# Reading a charged, tyrosine-rich surface: binder edits against Pal

The target is peptidoglycan-associated lipoprotein, Pal, from Pseudomonas, a protein that helps tie the outer membrane to the cell wall. The binder is an antibody Fv with one heavy and one light chain. All poses and outcomes here are computed: nobody has made or tested any of these binders.

Target (possibly one domain of the protein): TTIYYQYYSSYLKPEAKRALEVNSKDLKANGARVVLEGNTDERGTREYNMALGERRAKAVQRYLVLQGVSPAQLELVSYGKERPVATGHDEQSWAQNRRVELRK

Starting design: VH: QVQLQESGPGLVKPSETLSLTCAVSGYSISGGYDWGWIRQPPGKGLEWIGSIPGSGITNYNPSLKSRVTISVDTSKNQFSLKLSSVTAADTAVYYCAGVPVRHRSVENWGQGTLVTVSS VL: QSVLTQPPSVSAAPGQKVTISCSGSSSLFQQGTISWYQQLPGTAPKLLIYDDNKRASGIPDRFSGSKSGTSATLGITGLQTGDEADYYCGTPDENTGIVFGGGTKLEIK

Predicted starting complex, target first:
Amino acid sequence: TTIYYQYYSSYLKPEAKRALEVNSKDLKANGARVVLEGNTDERGTREYNMALGERRAKAVQRYLVLQGVSPAQLELVSYGKERPVATGHDEQSWAQNRRVELRK
Amino acid sequence: QVQLQESGPGLVKPSETLSLTCAVSGYSISGGYDWGWIRQPPGKGLEWIGSIPGSGITNYNPSLKSRVTISVDTSKNQFSLKLSSVTAADTAVYYCAGVPVRHRSVENWGQGTLVTVSS
Amino acid sequence: QSVLTQPPSVSAAPGQKVTISCSGSSSLFQQGTISWYQQLPGTAPKLLIYDDNKRASGIPDRFSGSKSGTSATLGITGLQTGDEADYYCGTPDENTGIVFGGGTKLEIK
């Protein structure tokens, strides 16, 4: 599951909240651990984007915890801009990179 | 340690532009911070003016947006505030602010500078 | 009309405990974390608490923070005369930047 963000934002869109609510039910039921991987597009410095990726992952973590997921099930990591899934230099590519991935 | 120091004129005439600079030391302005301005009229509370990440994209208080420009000079490790068309209501202590992207709380404050708007 | 509401003042005697409340809208509190600032007379504010309940570097453990629903609380125990100050809560908002409460004056009697 992947949560997408607007440029420079870490605020969850309504569709992201709905996806996280569905995921929270599964996580509470099965007790699985997940890694929340924070990512950004290429614009800005490496250091800034590491911090932004972390903030995005924390936003997902916070929402899952509000839904009742145990913090012990959630590990956070930020890759900043270092793990792009699209390599173009346009909004189409950047939108795909502004994301948090929930990985088992 | 991040340190912030405001500079600029303490007296500005009505209708002119208030202009302040904040020198950042002990940390790169292009790092993991947003850099902002907060003001406090005498005897009153704190009001966020706006911020700019080291990348140069701004976030302003909507009530002030039409009059505010915040910019970064990375070569000098400084950021600045310009507030146009000032009136007596803009008299305040102005603080520069360092806001880590990680938690978005104002971790670093300048000592503050009083700017008086008067003829 | 502050988006974050704080009492205008609280008072207590030295050695006592006090709490200062901060309330806001459900939407603001759902995605924003609460910070607390101390402003001693004639000085710049300083960060006490960030991320709802984490103390900033150098802040003694008699300062604490909590958040529940649409309310946040700053707790101060073992009150000292040097704690007499204005206290502000704050939180990031998507549209306006950082929003501050109106401030609470703590008087030590």
């Amino acid at each position: 599951t992947t949560i997408y963000y607007q440029y420079y934002s870490s605020y969850l869109k309504p569709e992201a909240k709905r996806a996280l609510e569905v995921n929270s039910k599964d996580l509470k039921a099965n007790g699985a651990r997940v890694v929340l991987e924070g990512n950004t597009d290429e614009r800005g410095t490496r250091e800034y984007n590491m911090a932004l990726g972390e903030r995005r992952a924390k936003a997902v973590q916070r929402y899952l915890v509000l839904q009742g997921v145990s913090p012990a099930q959630l590990e956070l990591v930020s890759y900043g801009k270092e793990r792009p899934v699209a390599t173009g230099h346009d909004e189409q590519s950047w939108a795909q990179n502004r994301r948090v991935e929930l990985r088992k | 340690q991040v340190q912030l120091q405001e500079s600029g004129p303490g007296l500005v005439k009505p209708s002119e532009t208030l202009s302040l600079t904040c020198a950042v030391s002990g940390y790169s302005i292009s790092g993991g911070y947003d850099w902002g301005w907060i003001r406090q009229p005498p005897g009153k509370g704190l009001e966020w003016i706006g911020s700019i990440p080291g990348s140069g994209i701004t976030n302003y208080n909507p009530s002030l947006k039409s009059r505010v420009t915040i910019s970064v000079d990375t070569s000098k490790n400084q950021f600045s505030l310009k507030l146009s068309s000032v009136t007596a209501a803009d008299t305040a202590v102005y603080y520069c602010a360092g806001v880590p992207v990680r938690h978005r709380s104002v971790e670093n404050w300048g000592q503050g500078t009083l700017v008086t708007v008067s003829s | 009309q502050s988006v974050l509401t704080q009492p205008p003042s609280v008072s207590a005697a030295p050695g006592q405990k006090v709490t200062i409340s901060c309330s806001g809208s459900s939407s603001l509190f759902q995605q924003g974390t609460i910070s607390w600032y101390q402003q001693l007379p004639g000085t710049a504010p300083k960060l006490l608490i960030y991320d709802d309940n984490k103390r900033a570097s150098g802040i003694p453990d008699r300062f604490s923070g909590s958040k529940s629903g649409t309310s946040a609380t700053l707790g101060i125990t073992g009150l000292q005369t040097g704690d007499e100050a204005d206290y502000y809560c704050g939180t990031p908002d998507e549209n306006t930047g950082i929003v501050f409460g109106g401030g609470t004056k703590l008087e030590i009697k």

Numbering runs sequentially along each chain shown.

The site poses a mixed chemical problem. One part is aromatic: target Tyr7, Tyr8 and Tyr11 lie in loops, and Tyr48 lies on a helix beside Ala51 and Leu52. Around them sit charges of both signs: Glu47 and Glu54, but also Lys17, Arg55, Lys58 and Arg62. A binder must cover greasy and aromatic surface while placing its own charges sensibly. In the starting model, the heavy chain covers Tyr48 and its helix, and the light chain reaches Tyr11, Leu12, Lys17 and Arg62.

Each design below is compared with the incumbent, the best design so far. At first, that is the starting design.

## Heavy Tyr33→Ile with heavy Val101→Glu

Do these two edits together tend to improve or spoil predicted binding to the target?

Result: They are predicted to spoil it, by a large margin, and the incumbent stays. Heavy Tyr33, in the first heavy loop, only grazes target Tyr48. Heavy Val101, in the third, nestles against Tyr48, Ala51 and Leu52, and its backbone hydrogen-bonds to Arg55. Neither replacement has a dependable modelled position. A likely reason is that glutamate puts a charge where valine met a largely nonpolar patch, but the pair cannot be separated.

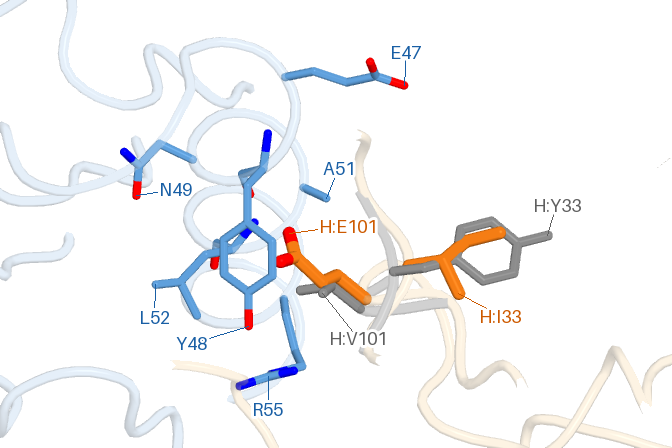
Heavy Val101→Glu and Tyr33→Ile laid onto the earlier design's pose near target Tyr48, Ala51, Leu52 and Arg55, with old side chains gray, new ones orange and target residues blue. The close-ups each come from a single predicted structure, whose polar contacts are dashed; the text goes by what most predictions agree on, which may be fewer bonds.

## Heavy Ser105→Ala

True or false: compared with the incumbent, this edit is predicted to change binding very little.

Result: True; predicted binding is about the same, and the incumbent stays. Heavy Ser105 is in the third heavy loop but has no steady contact with the target, and neither does alanine. Removing one hydroxyl there presumably costs little because it was not engaging Pal.

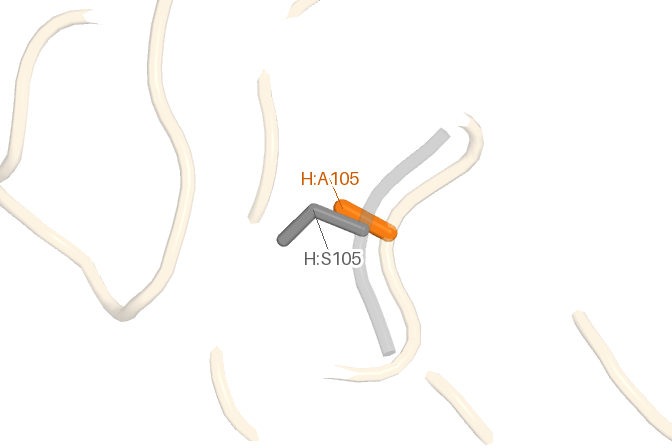
Heavy Ser105→Ala in close-up, with no target residue near enough to be drawn.

## Heavy Tyr33→Lys

Is this edit predicted to impair binding to the target?

Result: Yes, predicted binding is impaired, and the incumbent stays. Lysine, like tyrosine before it, only grazes target Tyr48. Elsewhere, the hydrogen bond from heavy Arg104 to target Tyr11 disappears. One plausible reason is the loss of an aromatic ring beside Tyr48, though such light contact explains the result only partly.

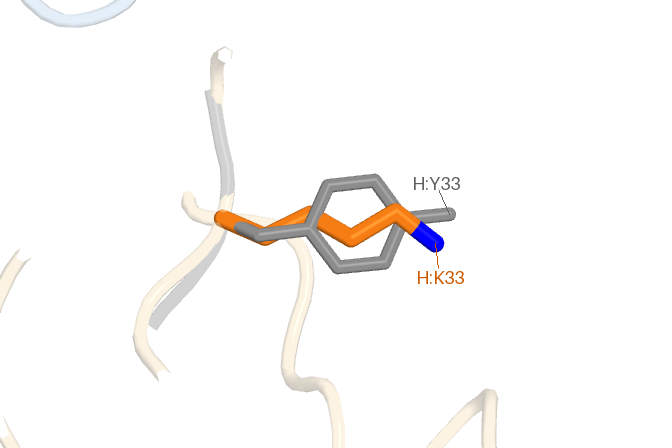
Heavy Tyr33→Lys in close-up, with no target residue near enough to be drawn.

## Heavy Pro53→Glu

How would you characterise the predicted impact of this edit on the bound state?

Result: The bound state is predicted to be destabilised, and the incumbent stays. Heavy Pro53, in the second heavy loop, lies against target Tyr8 and Tyr48, and glutamate touches the same two residues. The contact list therefore does not explain the loss. The change in character may: a charged side chain replaces a compact nonpolar one between two aromatic neighbours.

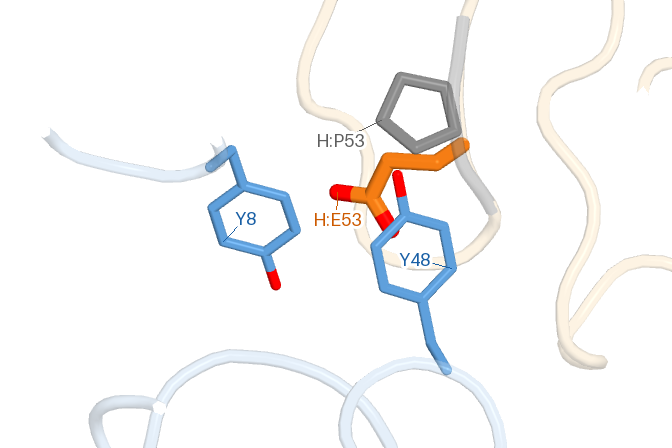
Heavy Pro53→Glu beside target Tyr8 and Tyr48.

## Heavy Gly32→Glu

Does this edit tend to improve or spoil predicted binding?

Result: It is predicted to spoil it badly, and the incumbent stays. Heavy Gly32, in the first heavy loop, lightly touches target Glu47 and Tyr48. The glutamate has no reliable modelled position, so its contacts cannot be read. The likely problem is a bulky negative side chain introduced close to the negative Glu47.

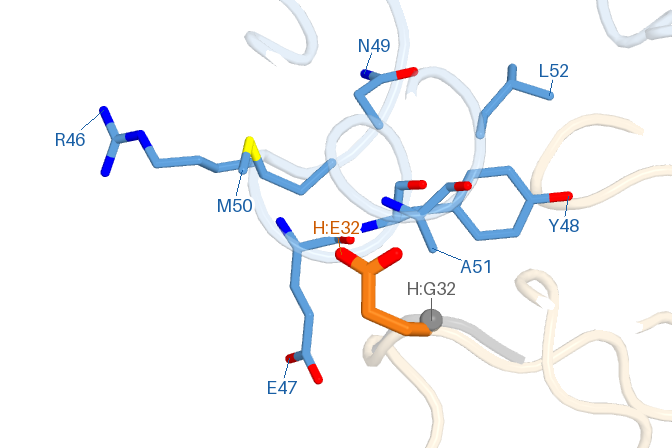
Heavy Gly32→Glu laid onto the earlier design's pose, near target Glu47, Tyr48 and Ala51.

## Heavy Arg104→Phe with light Gln31→Glu

True or false: compared with the incumbent, these edits are predicted to change binding very little.

Result: False; predicted binding deteriorates, and the incumbent stays. Heavy Arg104, in the third heavy loop, hydrogen-bonds to target Tyr11 and lies along Arg55 despite their matching charges. Phenylalanine only skims both. Light Gln31, in the first light loop, covers Tyr11 and Leu12 and hydrogen-bonds to the backbone of Leu12; glutamate instead forms a salt bridge with target Lys17. Light Gln30 loses its hydrogen bond to that lysine, and the backbone of light Pro92 loses its own to Tyr11. Perhaps one new salt bridge does not repay the lost contacts, but neither edit can be blamed alone.

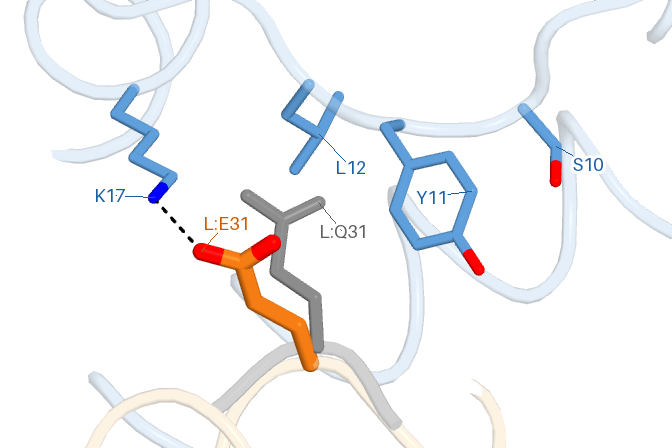
Light Gln31→Glu near target Tyr11, Leu12 and Lys17.

## Light Pro92→Leu with light Glu94→Asp

Do these edits impair predicted binding to the target?

Result: Yes, predicted binding is strongly impaired, and the incumbent stays. Both residues sit in the third light loop, and the backbone of each hydrogen-bonds to target Tyr11. Leucine at 92 makes no steady contact. Aspartate at 94 stays against Tyr11 and gains contact with Ser9, including a hydrogen bond. Across the interface, the salt bridge between heavy Arg102 and target Glu54 is lost, among other contacts. The shared loss of backbone bonding to Tyr11 is a reasonable suspect, though the two edits remain entangled.

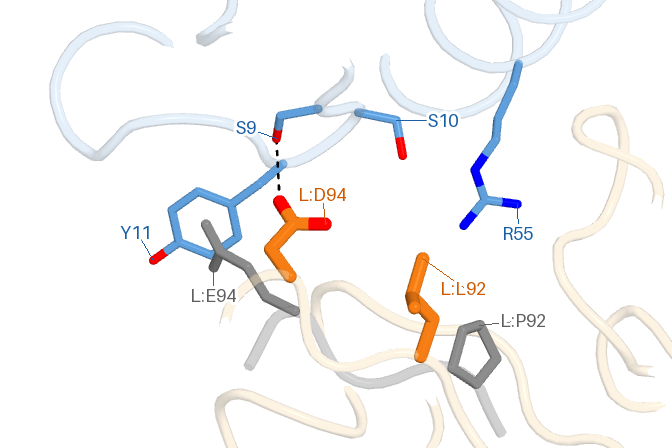
Light Glu94→Asp and Pro92→Leu near target Ser9, Tyr11 and Arg55.

## Light Pro92→Asp with light Thr96→Gly

How would you characterise the predicted impact of these edits on the bound state?

Result: The bound state is predicted to be stabilised, and this design becomes the incumbent, carrying light Asp92 and Gly96 forward. The backbone at 92 still hydrogen-bonds to target Tyr11. Position 96, in the same loop, makes no steady contact before or after. Heavy Arg104 loses its hydrogen bond to Tyr11, so the contact list alone does not explain the gain. Aspartate does bring a negative charge towards positive Arg55, which may help, but the pair was tried together and the credit stays shared.

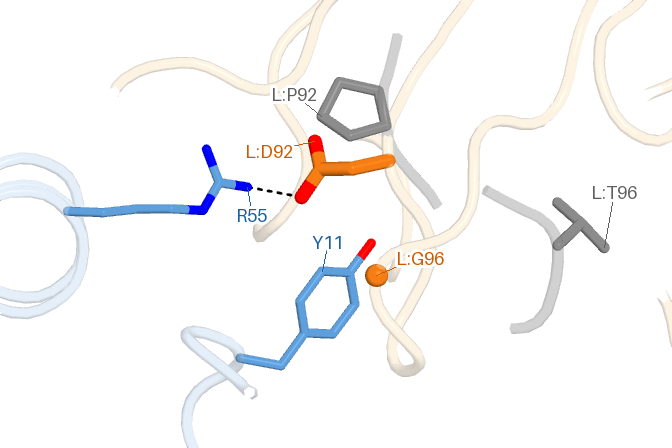
Light Pro92→Asp and Thr96→Gly near target Tyr11 and Arg55.

## Heavy Ile57→Val

Does this edit tend to improve or spoil predicted binding?

Result: It is predicted to do neither, and the incumbent stays. Heavy Ile57, in the second heavy loop, rests on target Tyr7. Valine does too, and also reaches Tyr8. Both are nonpolar and similar in size, which probably explains why the swap is tolerated.

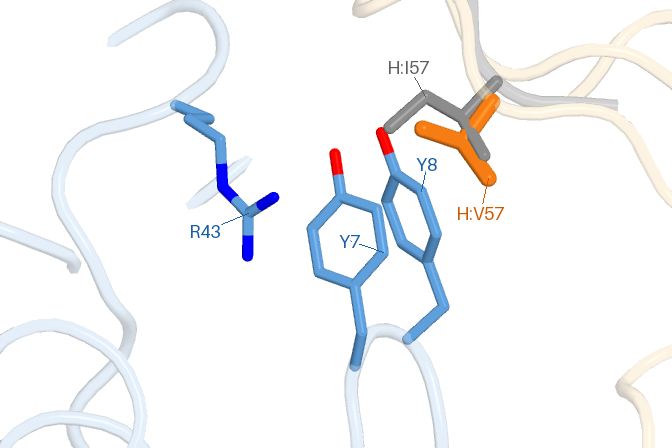
Heavy Ile57→Val near target Tyr7 and Tyr8.

## Heavy Arg104→Glu with light Gln31→Lys

True or false: compared with the incumbent, these edits are predicted to change binding very little.

Result: False; predicted binding deteriorates greatly, and the incumbent stays. Heavy Arg104 lies along like-charged target Arg55, while light Gln31 covers Tyr11 and Leu12 and bonds to the backbone of Leu12. Glutamate at 104 might look attractive opposite an arginine, yet neither new side chain has a trustworthy modelled position. Lysine at 31 may suffer from positive Lys17 nearby, but the pair leaves the cause open.

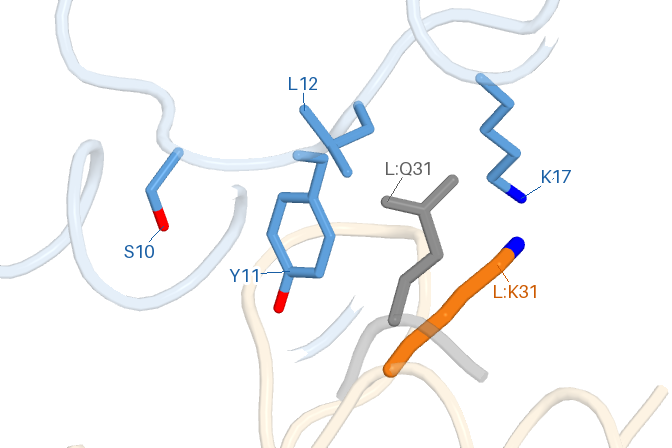
Light Gln31→Lys near target Tyr11, Leu12 and Lys17.

## Heavy Arg102→Leu

Is this edit predicted to impair binding to the target?

Result: No; predicted binding is left about the same, and the incumbent stays. Heavy Arg102, in the third heavy loop, touches target Ala51 and forms a salt bridge with Glu54. Leucine gives up that salt bridge but still rests against Glu54 and now meets Lys58. The new nonpolar contact may roughly offset the lost charge pairing.

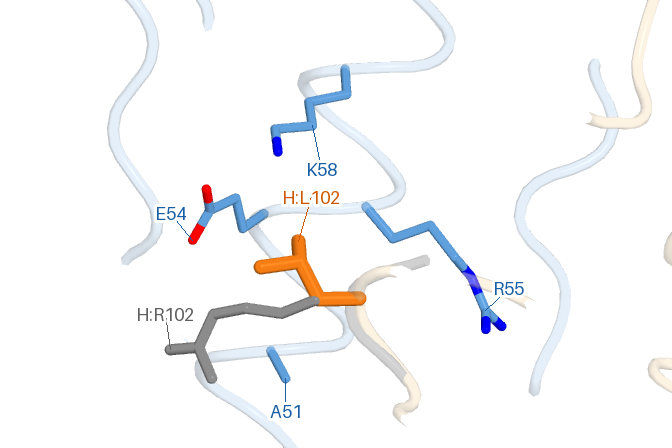
Heavy Arg102→Leu near target Ala51, Glu54 and Lys58.

## Light Asp92→Val

How would you characterise the predicted impact of this edit on the bound state?

Result: The bound state is predicted to be severely destabilised, and the incumbent stays. Valine keeps the backbone hydrogen bond to target Tyr11. Target Arg55 even gains partners: the backbone of heavy Arg102, light Thr33 and light Asp51. Heavy Arg102, however, no longer rests on Ala51 and Glu54. The count of contacts does not account for so large a drop; losing a negative charge near Arg55 is a plausible part of it.

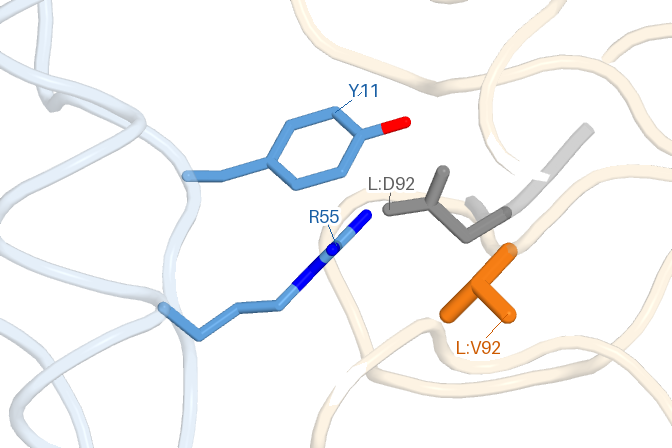
Light Asp92→Val near target Tyr11 and Arg55.

## Heavy Pro53→Val with light Thr33→Trp

Do these edits together tend to improve or spoil predicted binding?

Result: They are predicted to do neither, and the incumbent stays. Valine at heavy 53 keeps Tyr48 but leaves Tyr8, which heavy Ile57 now meets. Light Thr33, in the first light loop, touches only target Arg62; tryptophan spreads over Arg55, Lys58, Ala59 and Arg62. Meanwhile heavy Arg102 withdraws from Ala51 and Glu54. Gains and losses may cancel, so broad new coverage is not predicted to bring a net benefit here.

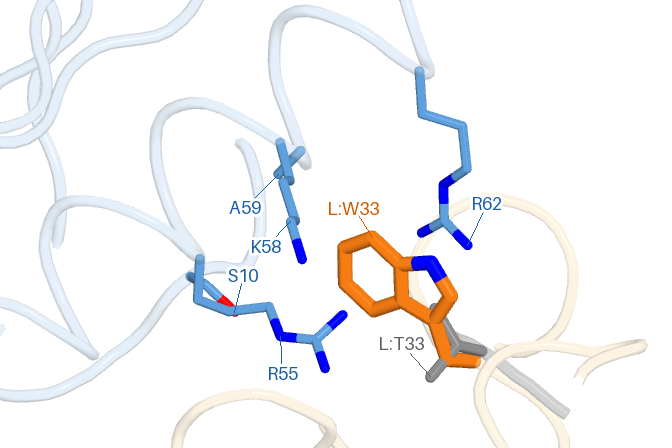
Light Thr33→Trp near target Arg55, Lys58, Ala59 and Arg62.

## Heavy Arg104→Met

True or false: compared with the incumbent, this edit is predicted to change binding very little.

Result: False; predicted binding improves, and this design becomes the incumbent, with heavy Met104 added to light Asp92 and Gly96. Arginine rested on target Arg55 with two positive charges close together. Methionine keeps the contact without the charge, and relief of that repulsion is the likely reason. Light Thr33 also gains a hydrogen bond to Arg55, and the backbone of light Glu94 gains one to Ser9.

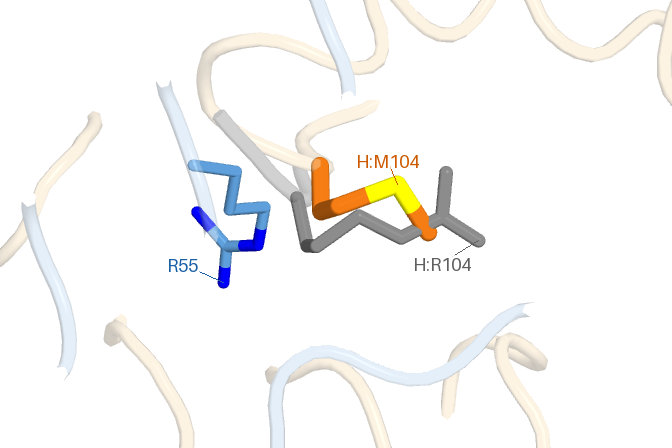
Heavy Arg104→Met beside target Arg55.

## Heavy His103→Tyr

Is this edit predicted to impair binding to the target?

Result: Yes, predicted binding is impaired, and the incumbent stays. Heavy His103, in the third heavy loop, only brushes target Arg55; tyrosine only brushes Lys58. Around it, light Gln30 loses its hydrogen bond to Lys17, light Thr33 loses its hydrogen bond to Arg55, and light Asp92 loses a salt bridge with Arg55. The backbone of heavy Val101 gains a bond to Arg55. The larger side chain may disturb its surroundings without earning a firm contact of its own.

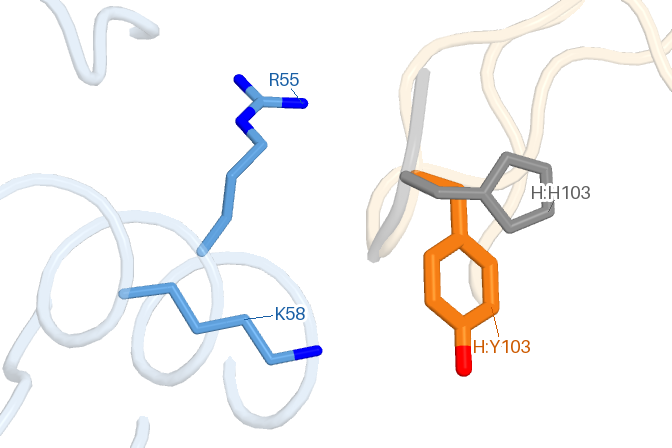
Heavy His103→Tyr near target Arg55 and Lys58.

## Heavy Tyr33→Lys, on the newer incumbent

How would you characterise the predicted impact of this edit on the bound state now?

Result: The bound state is again predicted to be destabilised, and the incumbent stays. Lysine still only grazes target Tyr48. Heavy Tyr27 loses its hydrogen bond to Glu47, and light Thr33 and Asp92 lose their contacts with Arg55, while the backbone of heavy Val101 gains one. As before, the missing aromatic ring is a plausible cause, and the outcome now repeats in two backgrounds.

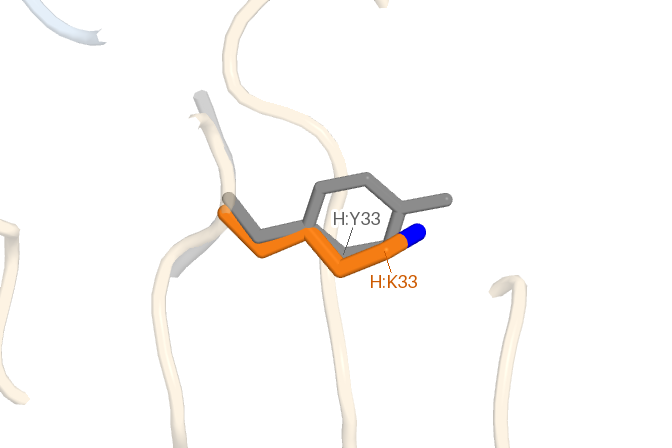
Heavy Tyr33→Lys in the newer design, with no target residue near enough to be drawn.

## Heavy Gly32→Ala

Does this edit tend to improve or spoil predicted binding?

Result: It is predicted to do neither, and the incumbent stays. Alanine settles against target Glu47, where glycine only touched it lightly. Heavy Asp34 loses its hydrogen bond to Tyr8, and light Thr33 and Asp92 again lose their contacts with Arg55. Those last two losses therefore cannot by themselves explain the poorer predictions for Tyr103 and Lys33. Alanine is small and uncharged, which probably lets it fit near Glu47.

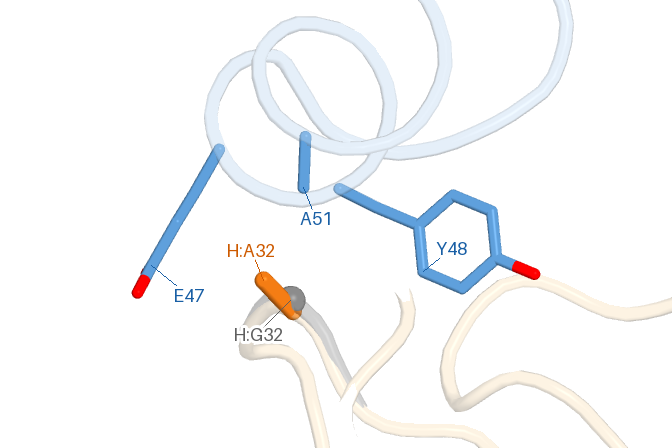
Heavy Gly32→Ala near target Glu47, Tyr48 and Ala51.

## The overall best design

The last incumbent is the overall best: the starting design with light Pro92→Asp, light Thr96→Gly and heavy Arg104→Met. It is predicted to bind far better than the start.

Final design: VH: QVQLQESGPGLVKPSETLSLTCAVSGYSISGGYDWGWIRQPPGKGLEWIGSIPGSGITNYNPSLKSRVTISVDTSKNQFSLKLSSVTAADTAVYYCAGVPVRHMSVENWGQGTLVTVSS VL: QSVLTQPPSVSAAPGQKVTISCSGSSSLFQQGTISWYQQLPGTAPKLLIYDDNKRASGIPDRFSGSKSGTSATLGITGLQTGDEADYYCGTDDENGGIVFGGGTKLEIK

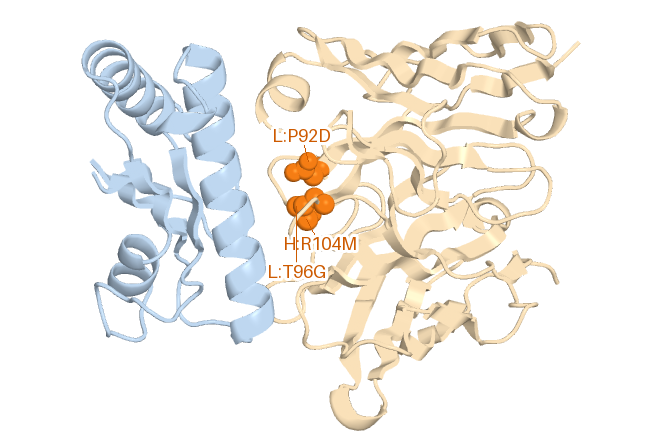
The whole final complex, with the target pale blue, the binder pale orange and the side chains that differ from the start shown as orange spheres.

## What this target wants from a binder

The predictions favor a nonpolar, aromatic-friendly heavy chain over target Tyr8, Tyr48, Ala51 and Leu52. Keep tyrosine at heavy 33, where lysine fares worse twice. At heavy 53, keep a compact nonpolar residue: glutamate is unfavorable, while valine is tolerated alongside a second edit. Heavy 57 accepts isoleucine or valine against Tyr7. Heavy 32 should stay small, since alanine is tolerated and glutamate, near Glu47, is not. Valine at heavy 101 suits its nonpolar patch, though glutamate there was tried only with another edit.

Around target Arg55, the predictions favor avoiding a positive partner at heavy 104 and using flexible, uncharged methionine. Phenylalanine and glutamate look poor there, but each came with a change at light 31. Aspartate at light 92 is strongly preferred to valine; its advantage over proline is less certain, because glycine at 96 arrived with it. Glutamine at light 31 is the safer choice beside Tyr11, Leu12 and Lys17, though its replacements were never tested alone.

Some positions are forgiving. Heavy 105 makes no steady contact, and heavy 102 tolerates leucine despite losing a salt bridge. The broader lesson is to match charge and size to the nearest target residues, and not to judge a design by its number of contacts.